Mutational analysis of a minibinder against a cupin family protein

The surface covered by the binder consisted of an exposed strand edge, a nearby loop proline and a short segment close to the C-terminus of the target, a quercetin dioxygenase-like cupin family protein from Alphaproteobacteria. All structures and outcomes described here were computed predictions, and none was measured.

Target sequence: MTERRRVDPIAAAAGLAEMEFRELASFNEGGVGVFWSEAGGPSPWEMHPACEEMLQVLEGEIEVEILPEDGGPGEKTVVSEGEFIVIPRRCWHRQRLLKRTKELYLTPGSSEHSMEEDPRG

Starting sequence of the 70-residue binder: GTRIVRKVMEWEVDGVEIIVDVEVEVEEDDEVEILISLEVDLHNKVKIRIFIIINGELQIYEIDLDLNDQ

Predicted structure:
């Protein structure tokens, strides 16, 4: 029997295939999950209109690009192993995995996607 | 000329095998990327997203499965 409140996210990710996203727990109006993938990207742009998102690098390294709502220049941030980043609601973002990476994420259920160079249209 | 770009992803979720086999016909000089992801929630509901990018244009297909209906 697995304890419902305590989860080892690295162990959980180890059982997953590449690009398999697995929800591990409910948290407020969203959830906590994990996935892993090989280096690659950039991902399509993604935006969560209602809630912030948190991404934690359990292993590996990513580059996250966040576009401010006001139309200003995007910010690129490298998030290294052990670190996390909080992505504001309504901000388009994308990521590039700089090497094989396992991520824990805290996110709401809804999202929007785009491949536009500037999705803030 | 045209060509076929194919990507196959296989997952096993709680003893259920899920295979996604995507083929796209494109022009020989098109730039093509296919990304396929699978998300499983706490209730064994599965969402498969297929991102097809041709020359920078994105098409997204979503497939929802409920493993409890197996």
């Amino acid at each position: 029997m697995t304890e419902r409140r305590r989860v080892d996210p690295i162990a959980a990710a180890a059982g997953l295939a590449e690009m398999e996203f697995r929800e591990l727990a409910s948290f407020n109006e969203g959830g906590v999950g994990v996935f892993w993938s090989e280096a690659g990207g950039p991902s399509p742009w993604e935006m969560h209109p209602a809630c912030e998102e948190m991404l934690q690098v359990l292993e590996g390294e990513i580059e996250v690009e966040i576009l401010p709502e006001d139309g200003g220049p995007g910010e690129k941030t490298v998030v290294s192993e052990g670190e996390f980043i909080v992505i504001p609601r309504r901000c388009w973002h994308r990521q590039r995995l700089l090497k094989r990476t396992k991520e824990l994420y805290l996110t709401p259920g809804s999202s929007e996607h785009s491949m536009e160079e500037d999705p803030r249209g | 000329g045209t060509r076929i770009v194919r990507k196959v992803m296989e997952w096993e979720v709680d003893g259920v095998e899920i295979i996604v086999d995507v083929e796209v016909e494109v022009e020989e000089d098109d730039e093509v990327e296919i990304l396929i992801s699978l998300e499983v929630d706490l209730h064994n509901k599965v969402k498969i997203r297929i991102f097809i990018i041709i020359n920078g244009e994105l098409q997204i297909y979503e497939i929802d499965l409920d493993l409890n209906d197996q």

In the starting model, the binder's third strand paired with target Met19, Phe21 and Glu23 through the backbones of Leu38 and Val40. Binder Trp11 and Leu42 lay at opposite ends of this pairing. The fourth and fifth strands covered target Pro44 and His113 to Met115. All mutations were in the binder, and each variant was compared with its parent, the best design up to that point.

1. Once Glu23Thr, Asp41Ser and Arg49Thr were introduced, the predicted interaction weakened. Binder position 23 had no stable contact before or after. Ser41 removed a like charge beside target Glu23, but also most of the packing against it. Thr49 lost a faint contact with target His113, and binder Leu42 no longer met target Leu24. The lost packing may have outweighed any relief of repulsion, and the starting design remained the parent.

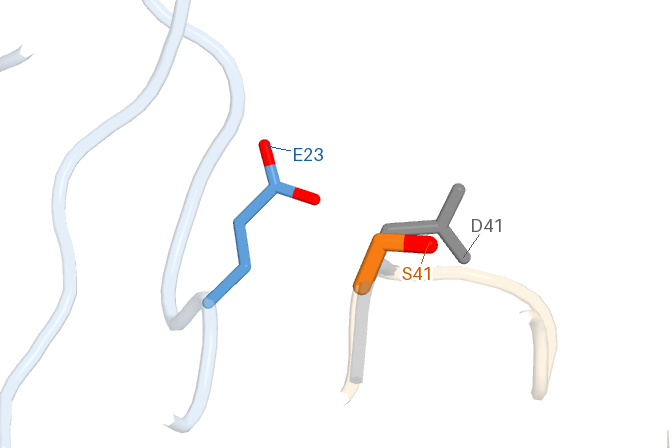
Asp41Ser is shown beside target Glu23, with the old side chain in gray, the new one in orange and target residues in blue. Throughout, dashed lines are the polar contacts of just the one model drawn; the description keeps to bonds found in a majority of the models.

2. Ser37Val, Leu42Met and Ile53Phe together were expected to weaken the complex greatly. Val37 still lay against target Phe21, and Phe53 against target Met115. Leu42, in a loop, had spanned target Glu23 to Ser26; methionine kept the backbone hydrogen bond to Glu23 but missed Ser26. So small a change in contacts did not readily explain the loss, and the variant was discarded.

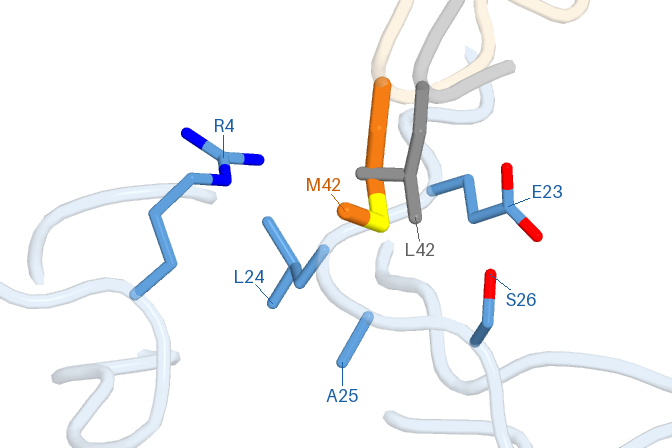
Leu42Met is shown with target Arg4 and Glu23 to Ser26.

3. The model estimated that Leu38Ala with Leu42Glu sharply diminished binding. Ala38 preserved the backbone pairing with target Met19 and Phe21. Glu42, however, touched only target Ala25 and lost the hydrogen bond to target Glu23. A carboxylate was probably ill suited to a partly nonpolar patch bordered by an acid. New contacts from binder Trp11 to target Ala17 and binder Ser37 to target Met19 did not compensate, and the parent was kept.

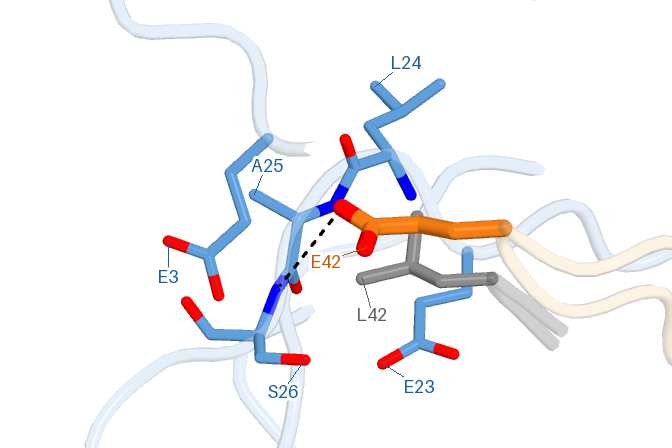
Leu42Glu is shown with target Glu3 and Glu23 to Ser26.

4. With Ser37Lys and Val40Glu, the modelled binder appeared to hold the target more tightly. Serine had touched only target Phe21, whereas the longer lysine also reached target Met19, as binder Leu35 now did. Glu40 kept valine's backbone pairing and packing on target Arg22, and added a salt bridge to that arginine, although it also lay against the like-charged target Glu20. Binder Asp41 no longer held its charge close to target Glu23. Either mutation could have supplied the gain, and both passed into the new parent.

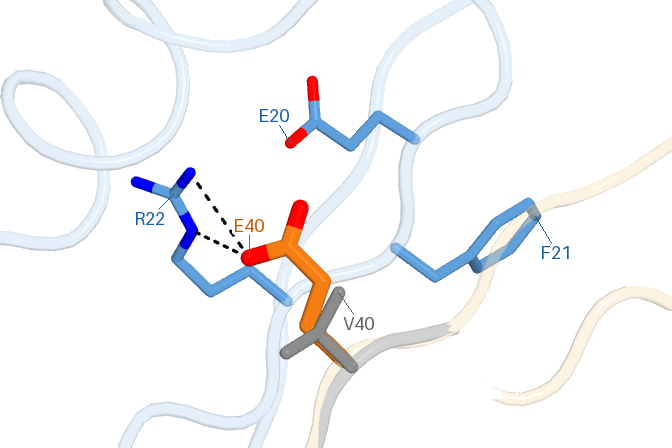
Val40Glu is shown with target Glu20, Phe21 and Arg22.

5. With Leu42His and Phe51Val, the binder was expected to bind far less tightly. No reliable docked structure emerged, so new contacts could not be assigned. Histidine put a polar ring where leucine had covered target Glu23 to Ser26, and valine was probably too short to replace the aromatic ring against target Pro44 and His113. Neither mutation was retained.

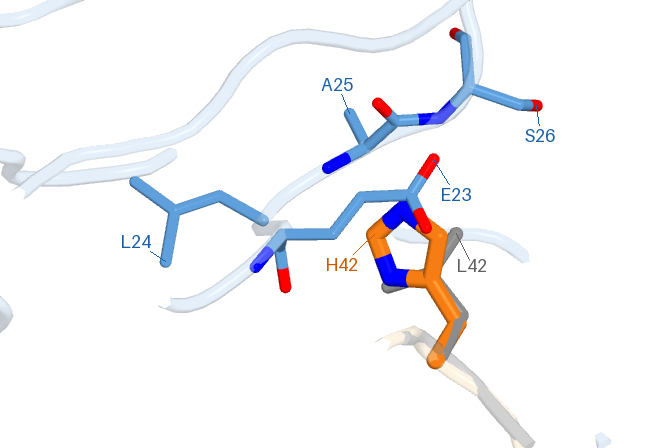
Leu42His is overlaid on the parent's pose, with target Glu23 to Ser26.

6. On this prediction, Glu40Leu, Arg49Met and Leu58Phe would make binding weaker. Leu40 kept the backbone pairing and still rested on target Arg22, but could form no salt bridge, and binder Asp41 again approached target Glu23. Met49 packed against target His113, which arginine had only grazed, while Phe58 lost that histidine and kept target Ser114 and Met115. Poorer charge matching or the bulkier ring could have been responsible. The parent stood.

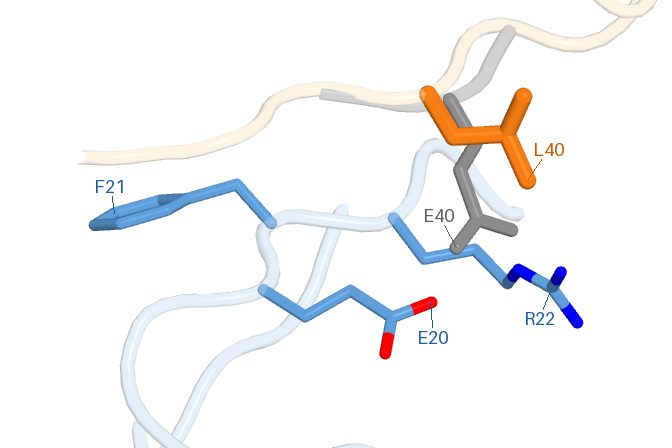
Glu40Leu is shown with target Glu20, Phe21 and Arg22.

7. Once Ile36Val and Glu40Pro were introduced, the computed interaction weakened markedly. Position 36 only brushed target Met19 with either side chain. Proline, which has no amide hydrogen, lost the backbone bond to target Phe21 as well as the salt bridge to target Arg22, although the bond to target Glu23 survived. Binder Leu42 also slipped off target Ser26. Interrupted strand pairing was the likeliest cause, and the variant was set aside.

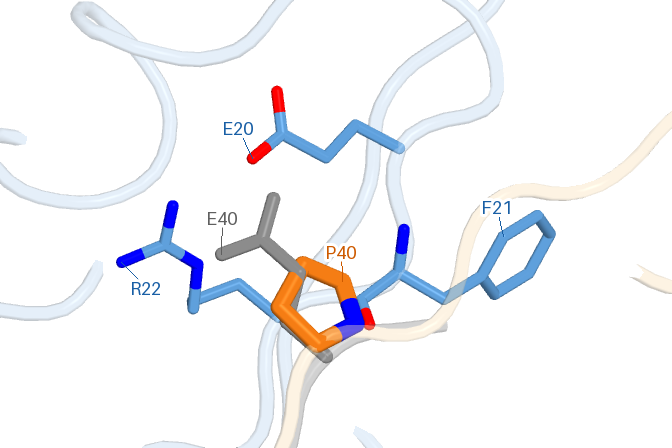
Glu40Pro is shown with target Glu20, Phe21 and Arg22.

8. Glu40Gln with Phe51Val was expected to weaken the complex severely. The binder could not be placed with confidence. Glutamine retained the length of glutamate without the charge that had paired with target Arg22, while valine again removed the ring from target Pro44 and His113. Sharing Phe51Val with variant 5 cast suspicion on that mutation without isolating it. The parent was unchanged.

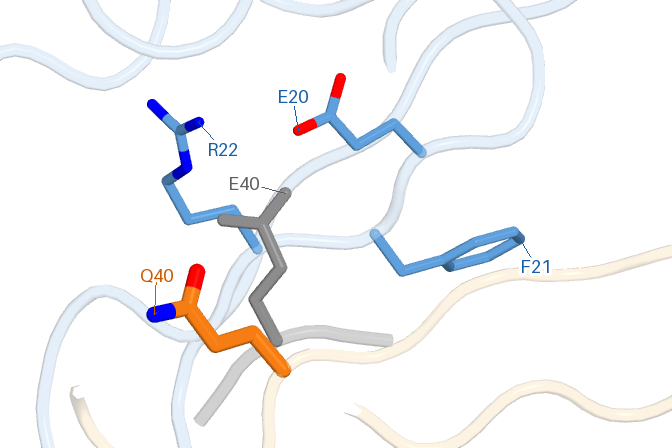
Glu40Gln is overlaid on the parent's pose, with target Glu20, Phe21 and Arg22.

9. The model estimated that Leu38Met, Asp41Pro and Phe51Leu greatly diminished binding. It found no dependable arrangement of the two chains. Methionine could in principle have kept the backbone bonds to target Met19 and Phe21, but proline may have distorted the end of the pairing strand, where aspartate had only skimmed target Glu23. Leucine offered target Pro44 and His113 no flat aromatic face. All three were dropped.

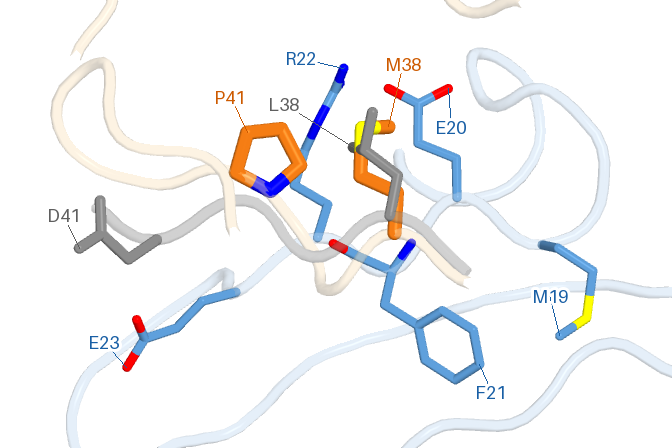
Leu38Met and Asp41Pro are overlaid on the parent's pose, with target Met19 to Glu23.

10. With Met9Lys, Trp11Phe and Leu38Pro, the modelled binder appeared to bind far less tightly. Its position on the target was uncertain. Met9 had been marginal to the interface, but Trp11 had hydrogen-bonded to the backbone of target Glu18 and rested on target Glu20. Phenylalanine lacked the indole NH for such a bond, and proline removed an amide hydrogen from a residue paired with target Met19 and Phe21. Either loss could have mattered, and the parent was retained.

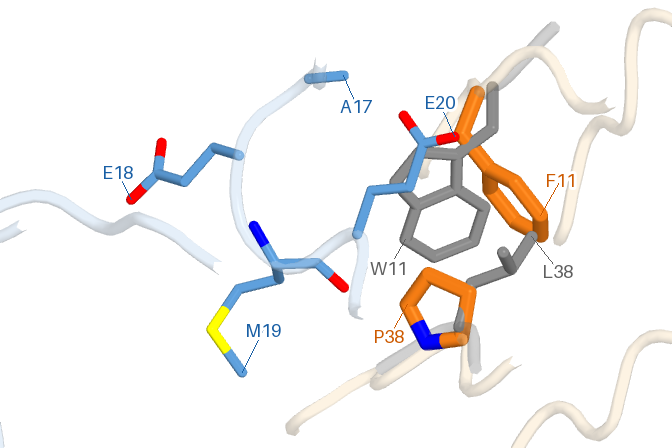
Trp11Phe and Leu38Pro are overlaid on the parent's pose, with target Ala17 to Glu20.

11. With Leu42Thr, Phe51Met and Ile60His, the binder was expected to bind much more weakly. No trustworthy complex was obtained. Threonine was shorter and more polar than the leucine covering target Glu23 to Ser26. The other mutations replaced two hydrophobic partners of target His113 with a flexible chain and a polar ring. Both regions may have suffered, and none of the mutations was kept.

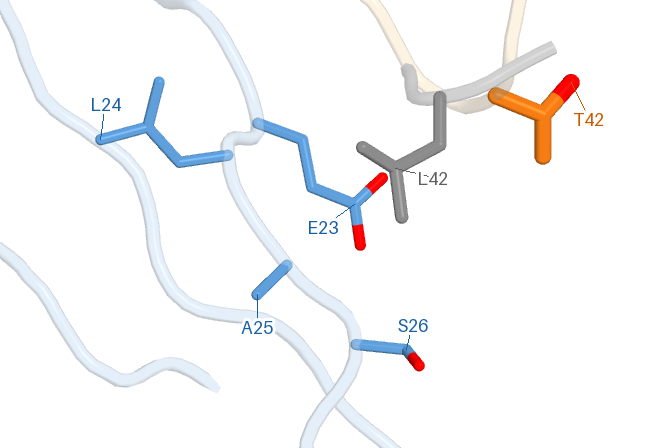
Leu42Thr is overlaid on the parent's pose, with target Glu23 to Ser26.

12. On this prediction, Phe51Glu and Leu58Gly would make binding far weaker. The model settled on no clear binding mode. Glutamate put a charge where the ring had met target Pro44 and His113, and glycine removed the side chain that had covered target His113 to Met115. Together they presumably dismantled much of this hydrophobic cluster, and the variant was rejected.

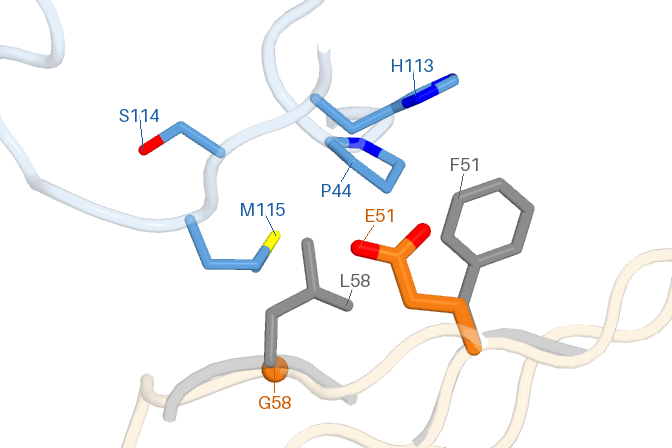
Leu58Gly and Phe51Glu are overlaid on the parent's pose, with target Pro44 and His113 to Met115.

13. Once Lys37Ile and Leu42Val were introduced, the predicted interaction weakened substantially. Ile37 touched target Met19 and Phe21, as lysine had. Val42 kept the backbone bond to target Glu23 and gained target Glu3, but lost target Ser26. Binder Asp41 pressed against target Glu23, and binder Leu35 left target Met19. The results so far suggested that position 42 needed leucine's particular shape, although a role for Ile37 could not be excluded. The parent remained.

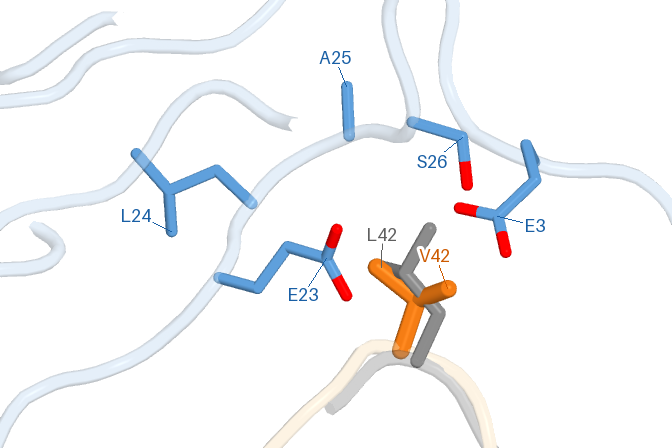
Leu42Val is shown with target Glu3 and Glu23 to Ser26.

14. Trp11Phe with Leu58Lys was expected to weaken the complex considerably. No credible docking resulted. Phenylalanine again lacked a side-chain donor for the backbone of target Glu18, this time with the pairing strand unmutated. Lysine brought a charge to the site where leucine had lain on target His113 to Met115, which was probably costly to bury. The two effects could not be separated, and neither mutation was adopted.

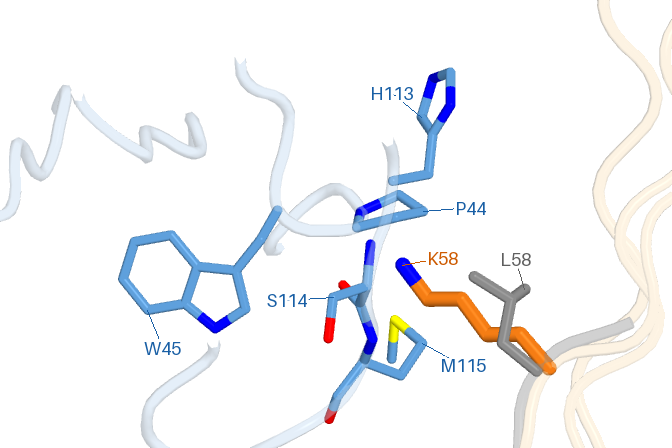
Leu58Lys is overlaid on the parent's pose, with target Pro44, Trp45 and His113 to Met115.

15. The model estimated that Leu35Ile with Glu40Asn left binding essentially unchanged. Ile35 kept target Pro44 but lost target Met19. Asn40 preserved the backbone pairing and packing on target Arg22, giving up both the salt bridge and the like-charge contact with target Glu20, while binder Asp41 again neared target Glu23. The salt bridge therefore seemed dispensable, perhaps because repulsion had offset it or because Ile35 compensated. The parent was not replaced.

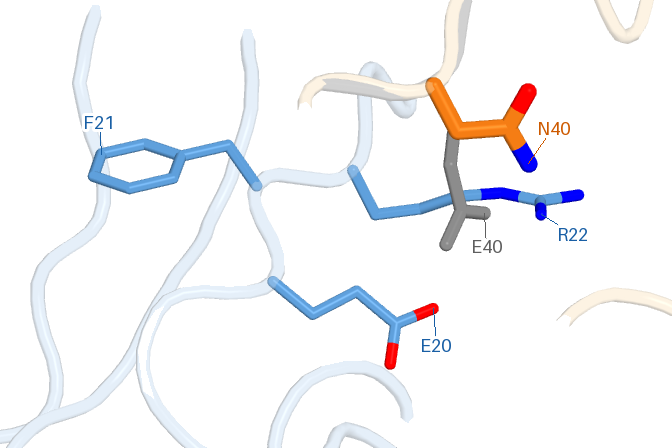
Glu40Asn is shown with target Glu20, Phe21 and Arg22.

16. With Glu23Thr, Leu35Ile and Gln59Asp, the modelled binder appeared to bind more tightly. Binder positions 23 and 59 had no stable target contact before or after, and Ile35 again kept target Pro44 while losing target Met19. The contacts did not explain the gain. Isoleucine and threonine both favor strands and may have steadied the binder's sheet, but no mutation could be credited alone. All three were carried forward.

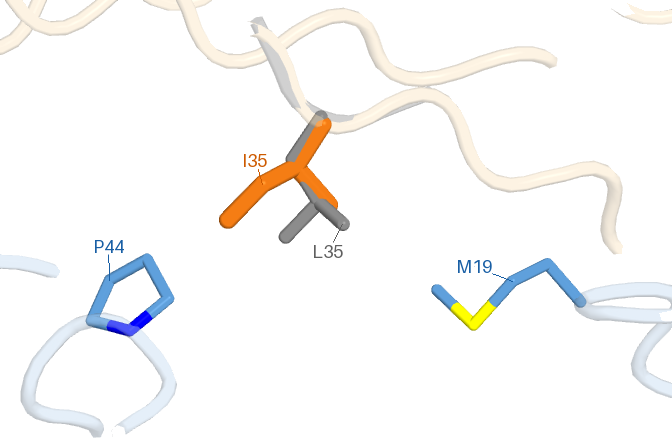
Leu35Ile is shown with target Met19 and Pro44.

Variant 16 was the best design overall. It carried Glu23Thr, Leu35Ile, Ser37Lys, Val40Glu and Gln59Asp, had a confidently modelled interface, and was predicted to bind far better than the starting design.

Final sequence: GTRIVRKVMEWEVDGVEIIVDVTVEVEEDDEVEIIIKLEEDLHNKVKIRIFIIINGELDIYEIDLDLNDQ

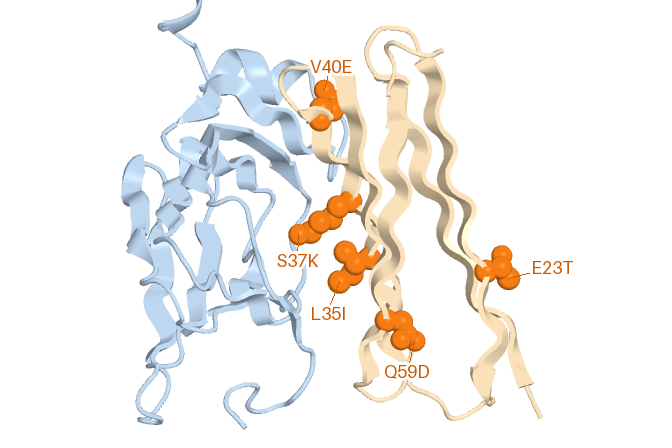
The final complex is shown with the target in pale blue, the binder in pale orange and the side chains that differ from the start as orange spheres.

Because every variant combined mutations, preferences at single positions remained inferences. The predictions favored an unbroken binder strand paired with target Met19 to Glu23 through the backbones of positions 38 and 40. Lysine at 37 suited target Met19 and Phe21, and glutamate at 40 suited target Arg22, although asparagine was tolerated there alongside Ile35. At the ends of the pairing, they favored tryptophan at 11, hydrogen-bonded to target Glu18, and leucine at 42, reaching from target Glu23 to Ser26.

Over target Pro44 and His113 to Met115, the predictions favored a hydrophobic cluster of binder Ile35, Phe51, Ile53, Leu58 and Ile60. Every variant that could not be reliably docked had lost either Phe51 or Trp11. The changes to avoid, on these predictions, were replacement of either aromatic residue or of Leu42, proline in the pairing strand, and charged or very small residues at binder positions 51 and 58.